Researcher: We start from a nanobody, 115 residues long, against the IS66 family insertion sequence element accessory protein TnpB from Steroidobacter. Residues are counted straight along each chain, not by an antibody scheme.
The target sequence is: MMRPGAEVAVYLCVAPVDGRKQAASLALLVEQSLGRNVFEPALYVFTTRRRDRVRILYWERNGLCLWSKRLEQQQFIWPRSAPGETVTMNGRTLNALLDGFDVFSQGHRELEIRRVG
The starting nanobody is: QVQLQESGGGLVQAGGSLRLSCAASGSTVSDNTMTWYRQAPGKQREWVATMATEGYKYYASSVEGRFTLSRDNAKNTVYLQMNSLKPEDTAVYYCNLFRDMRAYWGQGTQVTVSS
How does it sit?

Modeller: All three CDRs and part of the framework face the target. In CDR3, the binder's Met101 touches the target's Pro4, Leu43, Ile56, Tyr58 and Trp67, and its backbone pairs with that of Gly5. Phe98 lies against Val8, Pro41 and Tyr58 of the target. Framework residues Tyr37 and Trp47 cover Glu40, with Tyr37 also hydrogen-bonding to it. CDR2 reaches Arg61 and Asn62 through Thr53 and Glu54, and Phe39 through the binder's own Tyr58. Everything here, structures and rankings alike, is calculated, and only experiments could confirm it.

Researcher: Take aspartate in place of Thr35, in CDR1. What does the threonine do?

Modeller: It rests against the target's Pro41. The candidate comes out behind in the prediction, so the starting design remains the incumbent. The model finds no dependable placement for Asp35. A likely reason is that a charged side chain gains little beside a nonpolar proline.

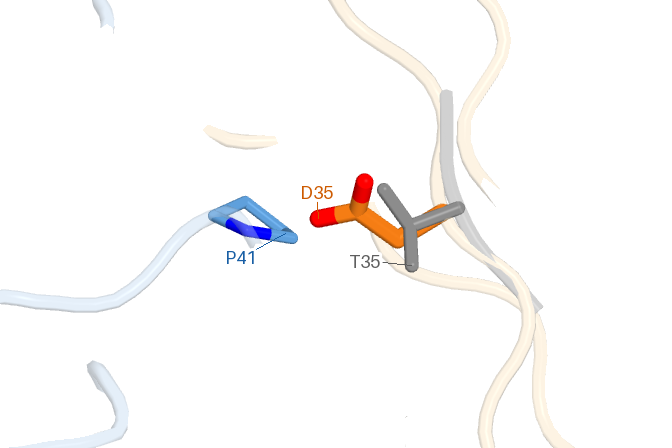
Aspartate in place of Thr35, laid onto the earlier design's pose, with the old side chain in gray, the new one in orange and the target's Pro41 in blue. In every panel, a dashed line is a polar contact in that particular model; only those that persist from model to model count as bonds in the text.

Researcher: Next, three mutations together: tyrosine in place of Thr33, aspartate in place of Ala52 and asparagine in place of Glu54.

Modeller: Thr33 only grazes the target's Arg61, Ala52 lightly meets Trp59 and Arg61, and Glu54 lies against Asn62. The trio is predicted to stabilize the complex by a large margin and becomes the incumbent. Tyr33 now covers the target's Pro41 and Trp59, with hydrogen bonds to Trp59 and to the backbone of Phe39. Asp52 takes up contact with Asn62, while Asn54 has little. Nearby, Thr53 forms a backbone-to-backbone hydrogen bond with Arg61. Tyrosine's large aromatic, polar side chain probably suits this patch, but the trial can't divide the credit among the three.

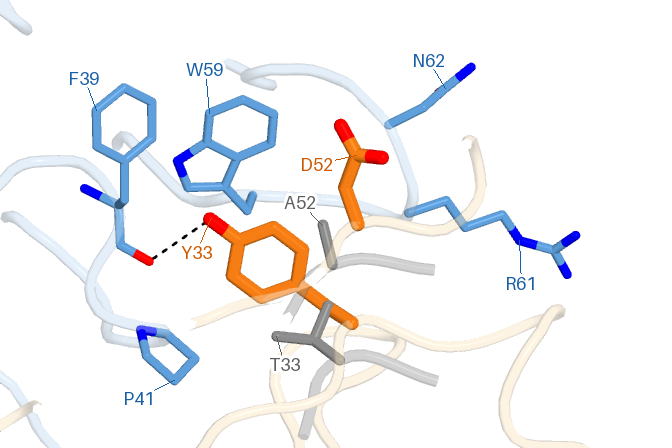
Tyrosine in place of Thr33 and aspartate in place of Ala52, near the target's Phe39, Pro41, Trp59, Arg61 and Asn62.

Researcher: Asp100 in CDR3 sits near a target residue of the same charge. What about glycine there?

Modeller: That neighbor is Glu60, and Asp100 also hydrogen-bonds to it through its backbone. Glycine comes out behind in the prediction, and the incumbent stays. The backbone bond survives and the like charges are gone, yet Tyr33 trades its hydrogen bonds to Trp59 and the Phe39 backbone for one to the Arg61 backbone. Those lost bonds may contribute, though why a change at 100 would shift Tyr33 is unclear.

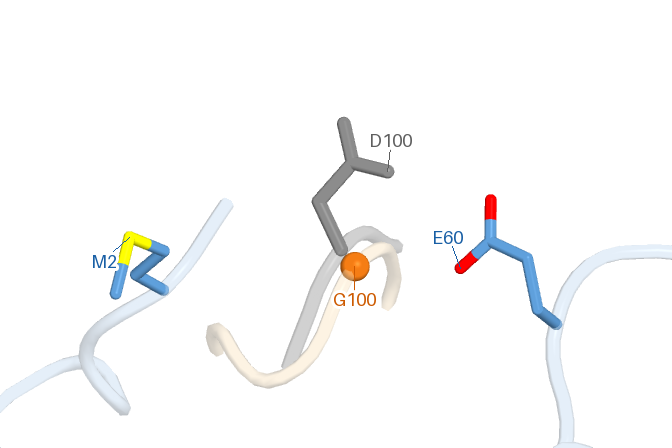
Glycine in place of Asp100, near the target's Met2 and Glu60.

Researcher: Then leucine in place of Asp100, combined with glutamate in place of Asp52 and histidine in place of Asn54?

Modeller: Asp52 touches the target's Asn62, Asn54 scarcely does, and Asp100 has the Glu60 contacts just described. This candidate is predicted to destabilize the complex strongly, so it is dropped. None of the three new side chains gets a reliable placement, which leaves no contacts to reason from. Leucine does put a nonpolar group near charged Glu60, a plausible handicap, but the blame can't be assigned.

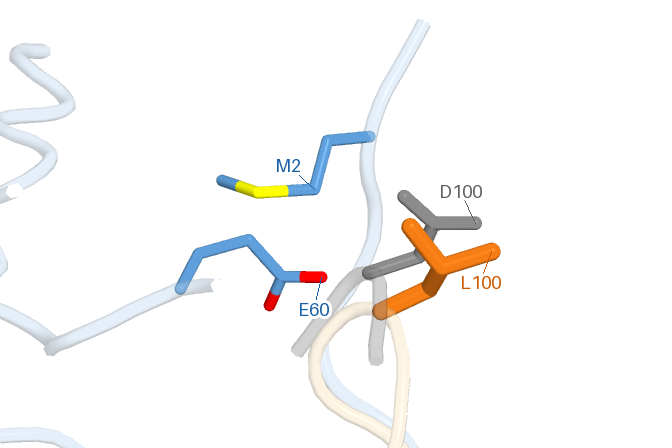
Leucine in place of Asp100, near the target's Met2 and Glu60.

Researcher: Consider a small change at the end of CDR3: serine in place of Ala103, which touches Val8.

Modeller: It comes out ahead in the prediction, and the incumbent now carries Ser103. The serine itself makes only light contact with the target's Val8 and Pro41. Meanwhile Phe98 gains contact with Trp59. Serine is still small enough to fit where alanine did, and the fuller Phe98 contact may be where the gain comes from.

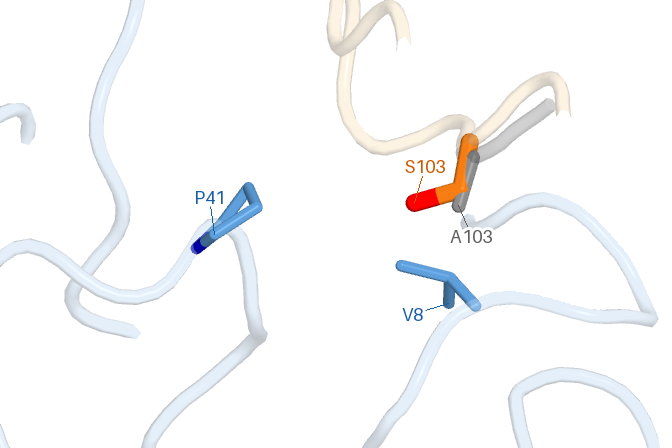
Serine in place of Ala103, near the target's Val8 and Pro41.

Researcher: Now leucine in place of Tyr33, histidine in place of Thr53 and tyrosine in place of Phe98.

Modeller: Tyr33 holds Phe39, Pro41 and Trp59, with its two hydrogen bonds. Thr53 touches Arg61 and pairs with its backbone. Phe98 covers Val8, Pro41, Ala42 and Trp59. The candidate falls far behind in the prediction, and the incumbent stands. Leu33 keeps only Trp59, His53 loses the backbone pairing, and Tyr98 gives up Ala42 and Trp59. Leucine can't replace tyrosine's side-chain hydrogen bonds, a probable part of the loss, though all three mutations are entangled.

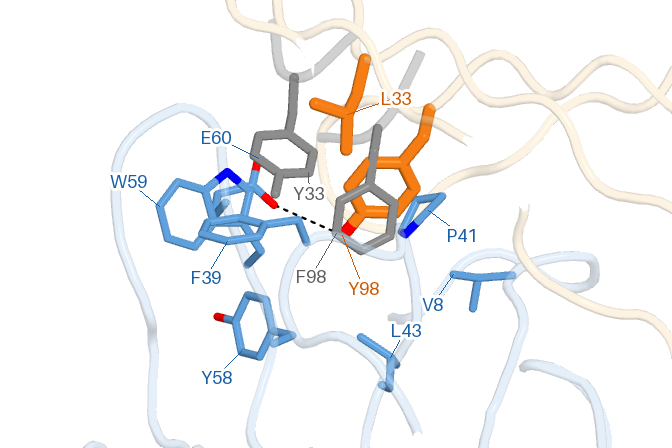
Leucine in place of Tyr33 and tyrosine in place of Phe98, near target residues including Val8, Phe39, Pro41 and Trp59.

Researcher: What if positions 33, 52 and 54 return to their starting residues: threonine in place of Tyr33, alanine in place of Asp52, glutamate in place of Asn54?

Modeller: That puts at stake Tyr33's contacts with Phe39, Pro41 and Trp59, and Asp52's with Asn62; Asn54 has little to lose. The reversal is predicted to destabilize the complex by a wide margin, and the incumbent keeps its trio. Thr33 manages one hydrogen bond, to the Arg61 backbone, and Ala52 makes only slight contact. Glu54 does regain Asn62. Losing the large aromatic side chain at 33 probably matters, but the trio is again judged only as a set.

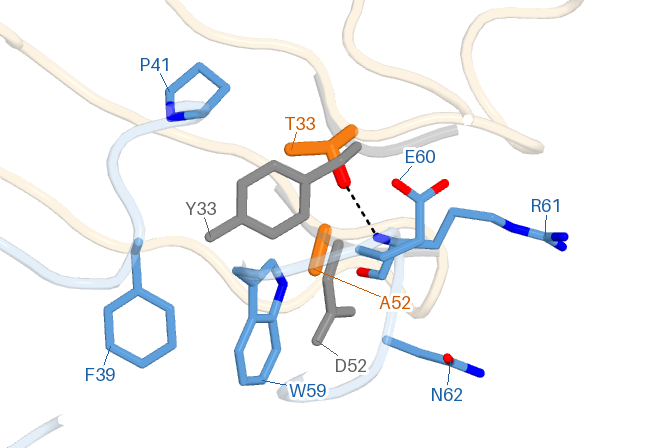
Threonine in place of Tyr33 and alanine in place of Asp52, near target residues including Phe39, Pro41, Trp59 and Asn62.

Researcher: Does glycine in place of Asp100 fare differently now that Ser103 is present? The aspartate still has its backbone bond to Glu60 and the like charge nearby.

Modeller: It comes out far behind this time, so Asp100 stays. Gly100 keeps the backbone bond, and no other contact change appears. The contacts therefore don't explain the drop; they show only that relieving the like charges brings no predicted benefit.

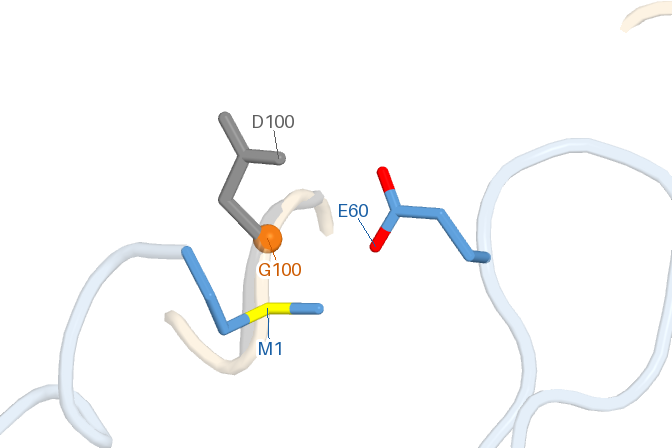
Glycine in place of Asp100 in the design carrying Ser103, near the target's Met1 and Glu60.

Researcher: Serine in place of Asp100, then: small and polar, but uncharged.

Modeller: The same backbone bond and like charge are in play. Serine, too, is predicted to destabilize the complex, and the incumbent is unchanged. Ser100 retains the bond to Glu60, Arg99 gains contact with the target's Arg61, and Met101 swaps Ile56 for Arg3. Less nonpolar contact at Met101 could be part of the cost, but that is a tentative reading.

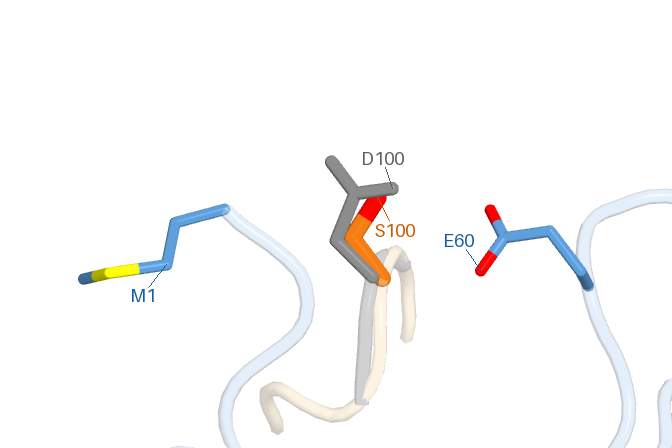
Serine in place of Asp100, near the target's Met1 and Glu60.

Researcher: Try larger side chains: tryptophan in place of Tyr33, tyrosine in place of Asp52 and threonine in place of Ser103.

Modeller: Tyr33 has its aromatic contacts and two hydrogen bonds, Asp52 touches Asn62, and Ser103 lies lightly by Val8 and Pro41. The candidate lands far behind in the prediction and is not carried forward. The model can't place any of the three new residues reliably. Added bulk at all three positions may be hard to accommodate, but nothing shows which one does the harm.

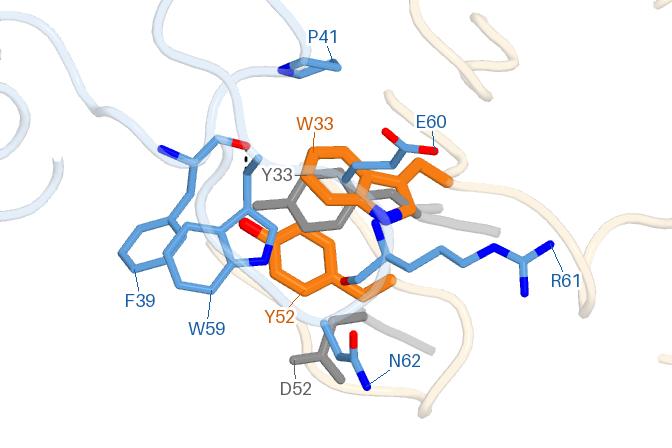
Tryptophan in place of Tyr33 and tyrosine in place of Asp52, near target residues including Phe39, Pro41, Trp59 and Asn62.

Researcher: Serine in place of Thr53 goes the other way, trimming a side chain that touches Arg61.

Modeller: Thr53 also pairs with Arg61 backbone to backbone. The mutation is predicted to stabilize the complex, and Ser53 joins the incumbent. It keeps both contacts. Around it, Asn54 settles against Asn62, and the binder's Arg99 forms a salt bridge with Glu60. The smaller residue may let the neighboring contacts improve, though that link is inferred.

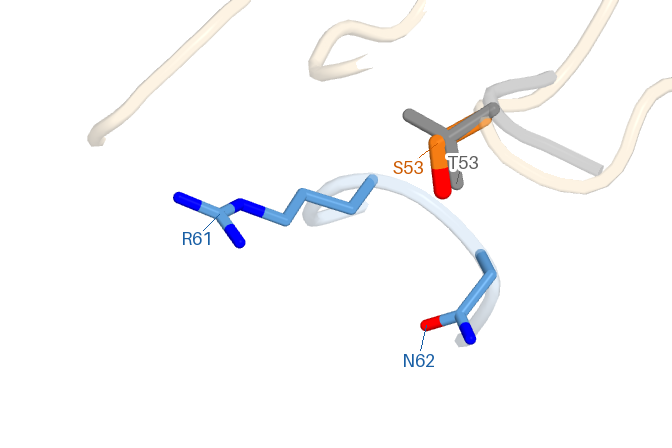
Serine in place of Thr53, near the target's Arg61 and Asn62.

Researcher: Next come serine in place of Thr35, tyrosine in place of Asn54 and valine in place of Arg102.

Modeller: Thr35 touches Pro41, Asn54 touches Asn62, and Arg102 lies against Gly5. Together the mutations come out behind in the prediction; the incumbent holds. Ser35 keeps its proline, and Tyr54 even adds a hydrogen bond to Asn62. Val102, however, has only a faint contact with Gly5. The shorter valine is a reasonable suspect, not a proven one.

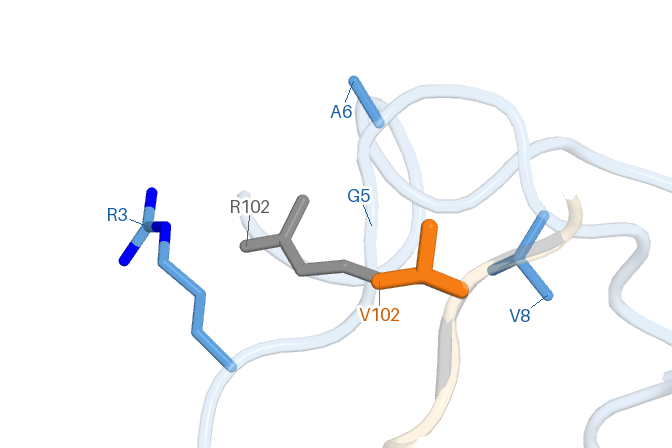
Valine in place of Arg102, near the target's Arg3, Gly5, Ala6 and Val8.

Researcher: And valine in place of Tyr33, lysine in place of the binder's Tyr58 and serine in place of Asp100?

Modeller: Tyr33 has its contacts with Phe39, Pro41 and Trp59, the binder's Tyr58 covers Phe39, and Asp100 bonds to Glu60 through its backbone. The candidate is predicted to destabilize the complex, leaving the incumbent in place. Val33 touches only Arg61. Lys58 reaches Asn37 as well as Phe39, and Ser100 keeps the backbone bond. Asp52 and Asn54 both lose Asn62. Valine's lack of an aromatic ring and polar group likely contributes, alongside whatever the other two do.

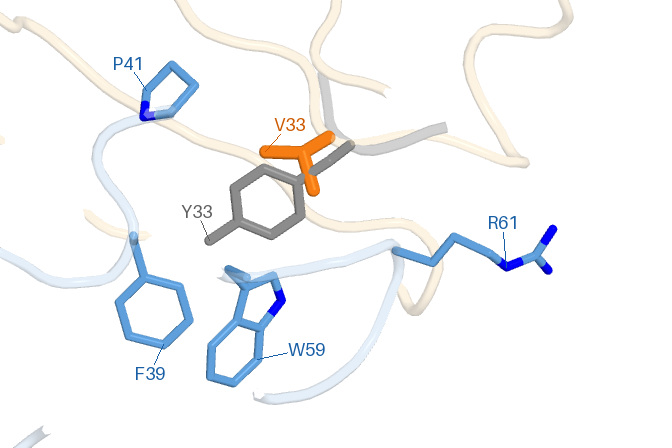
Valine in place of Tyr33, near the target's Phe39, Pro41, Trp59 and Arg61.

Researcher: Asp31 in CDR1 hydrogen-bonds to Arg61 through its backbone. Does glutamine change anything?

Modeller: Hardly: the two designs come out level in the prediction, so the incumbent is retained. Gln31 makes the same backbone bond, which probably explains why the side chain's charge counts for little here.

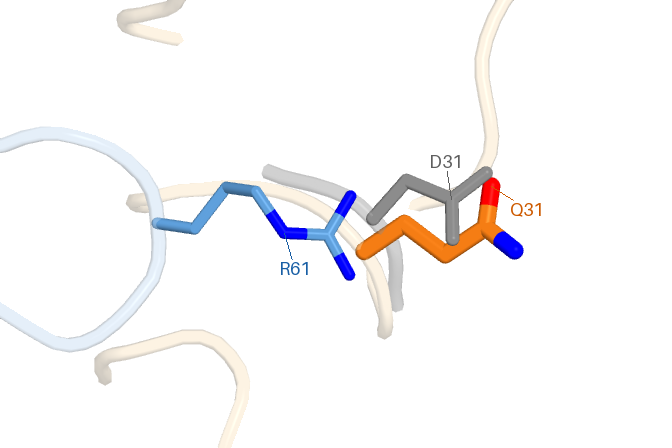
Glutamine in place of Asp31, near the target's Arg61.

Researcher: And proline in place of Asp31, at that same backbone contact?

Modeller: Proline comes out behind, and Asp31 stays. The backbone bond disappears, leaving only a glancing contact with Arg61. Proline's rigid ring restricts the backbone, which probably makes that bond harder to keep.

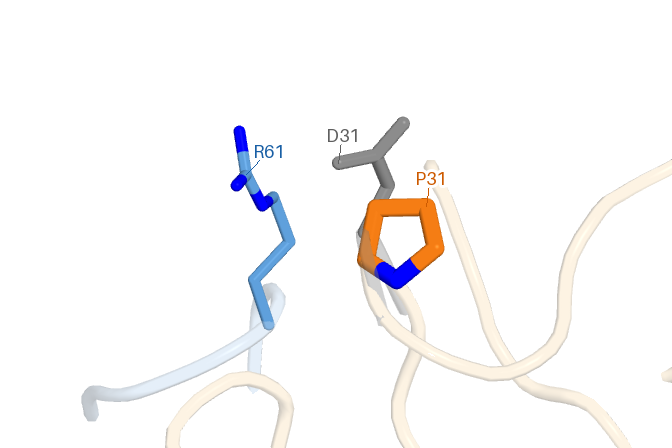
Proline in place of Asp31, near the target's Arg61.

Researcher: Consider tyrosine in place of Ser53, arginine in place of Asn54 and glutamate in place of Asp100.

Modeller: Ser53 touches Arg61 and pairs with its backbone, Asn54 rests on Asn62, and Asp100 has its usual place by Glu60. The candidate is predicted to destabilize the complex severely, and the incumbent survives. Tyr53 touches Arg61 and Asn62 but loses the backbone pairing. Arg54 finds no lasting contact, while Glu100 keeps the backbone bond and adds Met2. Tyr33 leaves Phe39 and Pro41 for Arg61. Tyrosine's bulk at 53 may disturb the loop, but the three effects can't be separated.

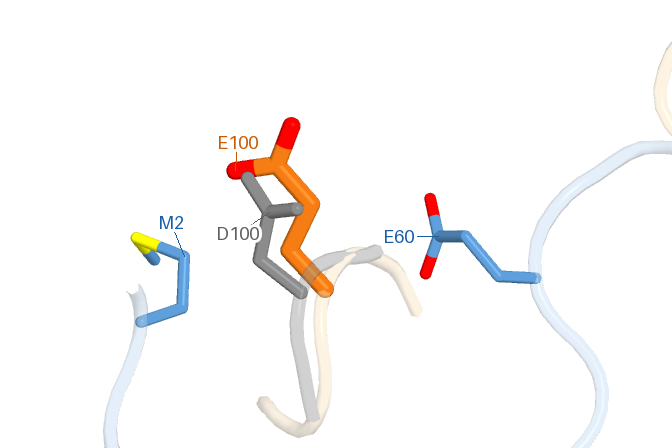
Glutamate in place of Asp100, near the target's Met2 and Glu60.

Researcher: Which design stands at the end, and what does this target want?

Modeller: The best is the incumbent with Tyr33, Asp52, Ser53, Asn54 and Ser103, predicted to be far ahead of the starting design.
Its sequence is: QVQLQESGGGLVQAGGSLRLSCAASGSTVSDNYMTWYRQAPGKQREWVATMDSNGYKYYASSVEGRFTLSRDNAKNTVYLQMNSLKPEDTAVYYCNLFRDMRSYWGQGTQVTVSS

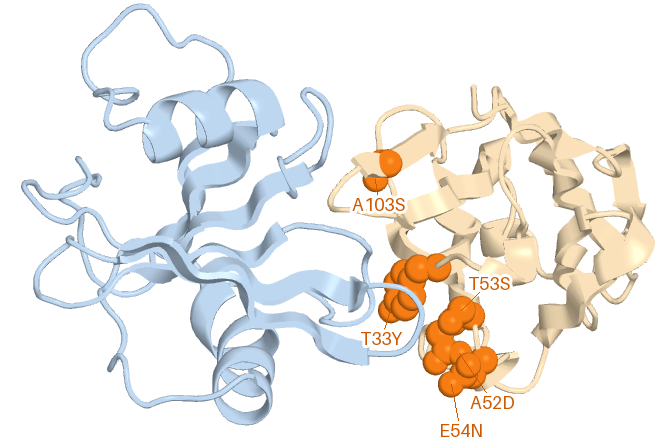
The whole final complex, with the target in pale blue, the binder in pale orange and the side chains that differ from the start as orange spheres.

Researcher: And the lessons, position by position?

Modeller: The predictions favor a large aromatic residue that can also hydrogen-bond at 33, facing Phe39, Pro41 and Trp59. Tyrosine is the best found; leucine, threonine, valine and tryptophan all fall behind, though always alongside other mutations. Asp52 and Asn54 belong to the favored set facing Asn62, but their separate worth is untested.

At 53, they favor a small residue that keeps the backbone pairing with Arg61. Serine beats threonine on its own, while histidine and tyrosine lose that pairing in losing combinations. Position 31 tolerates aspartate or glutamine but not proline. At 35, beside Pro41, a charge is best avoided.

In CDR3, Phe98 and Met101 supply the nonpolar contact. Met101 is never varied, and tyrosine at 98 is tried only in company. Asp100 is worth keeping: glycine and serine each fall behind alone, for reasons the contacts leave open. Serine is favored over alanine at 103, and Arg99 offers Glu60 an opposite charge. Whether any of this holds in a real complex remains to be measured.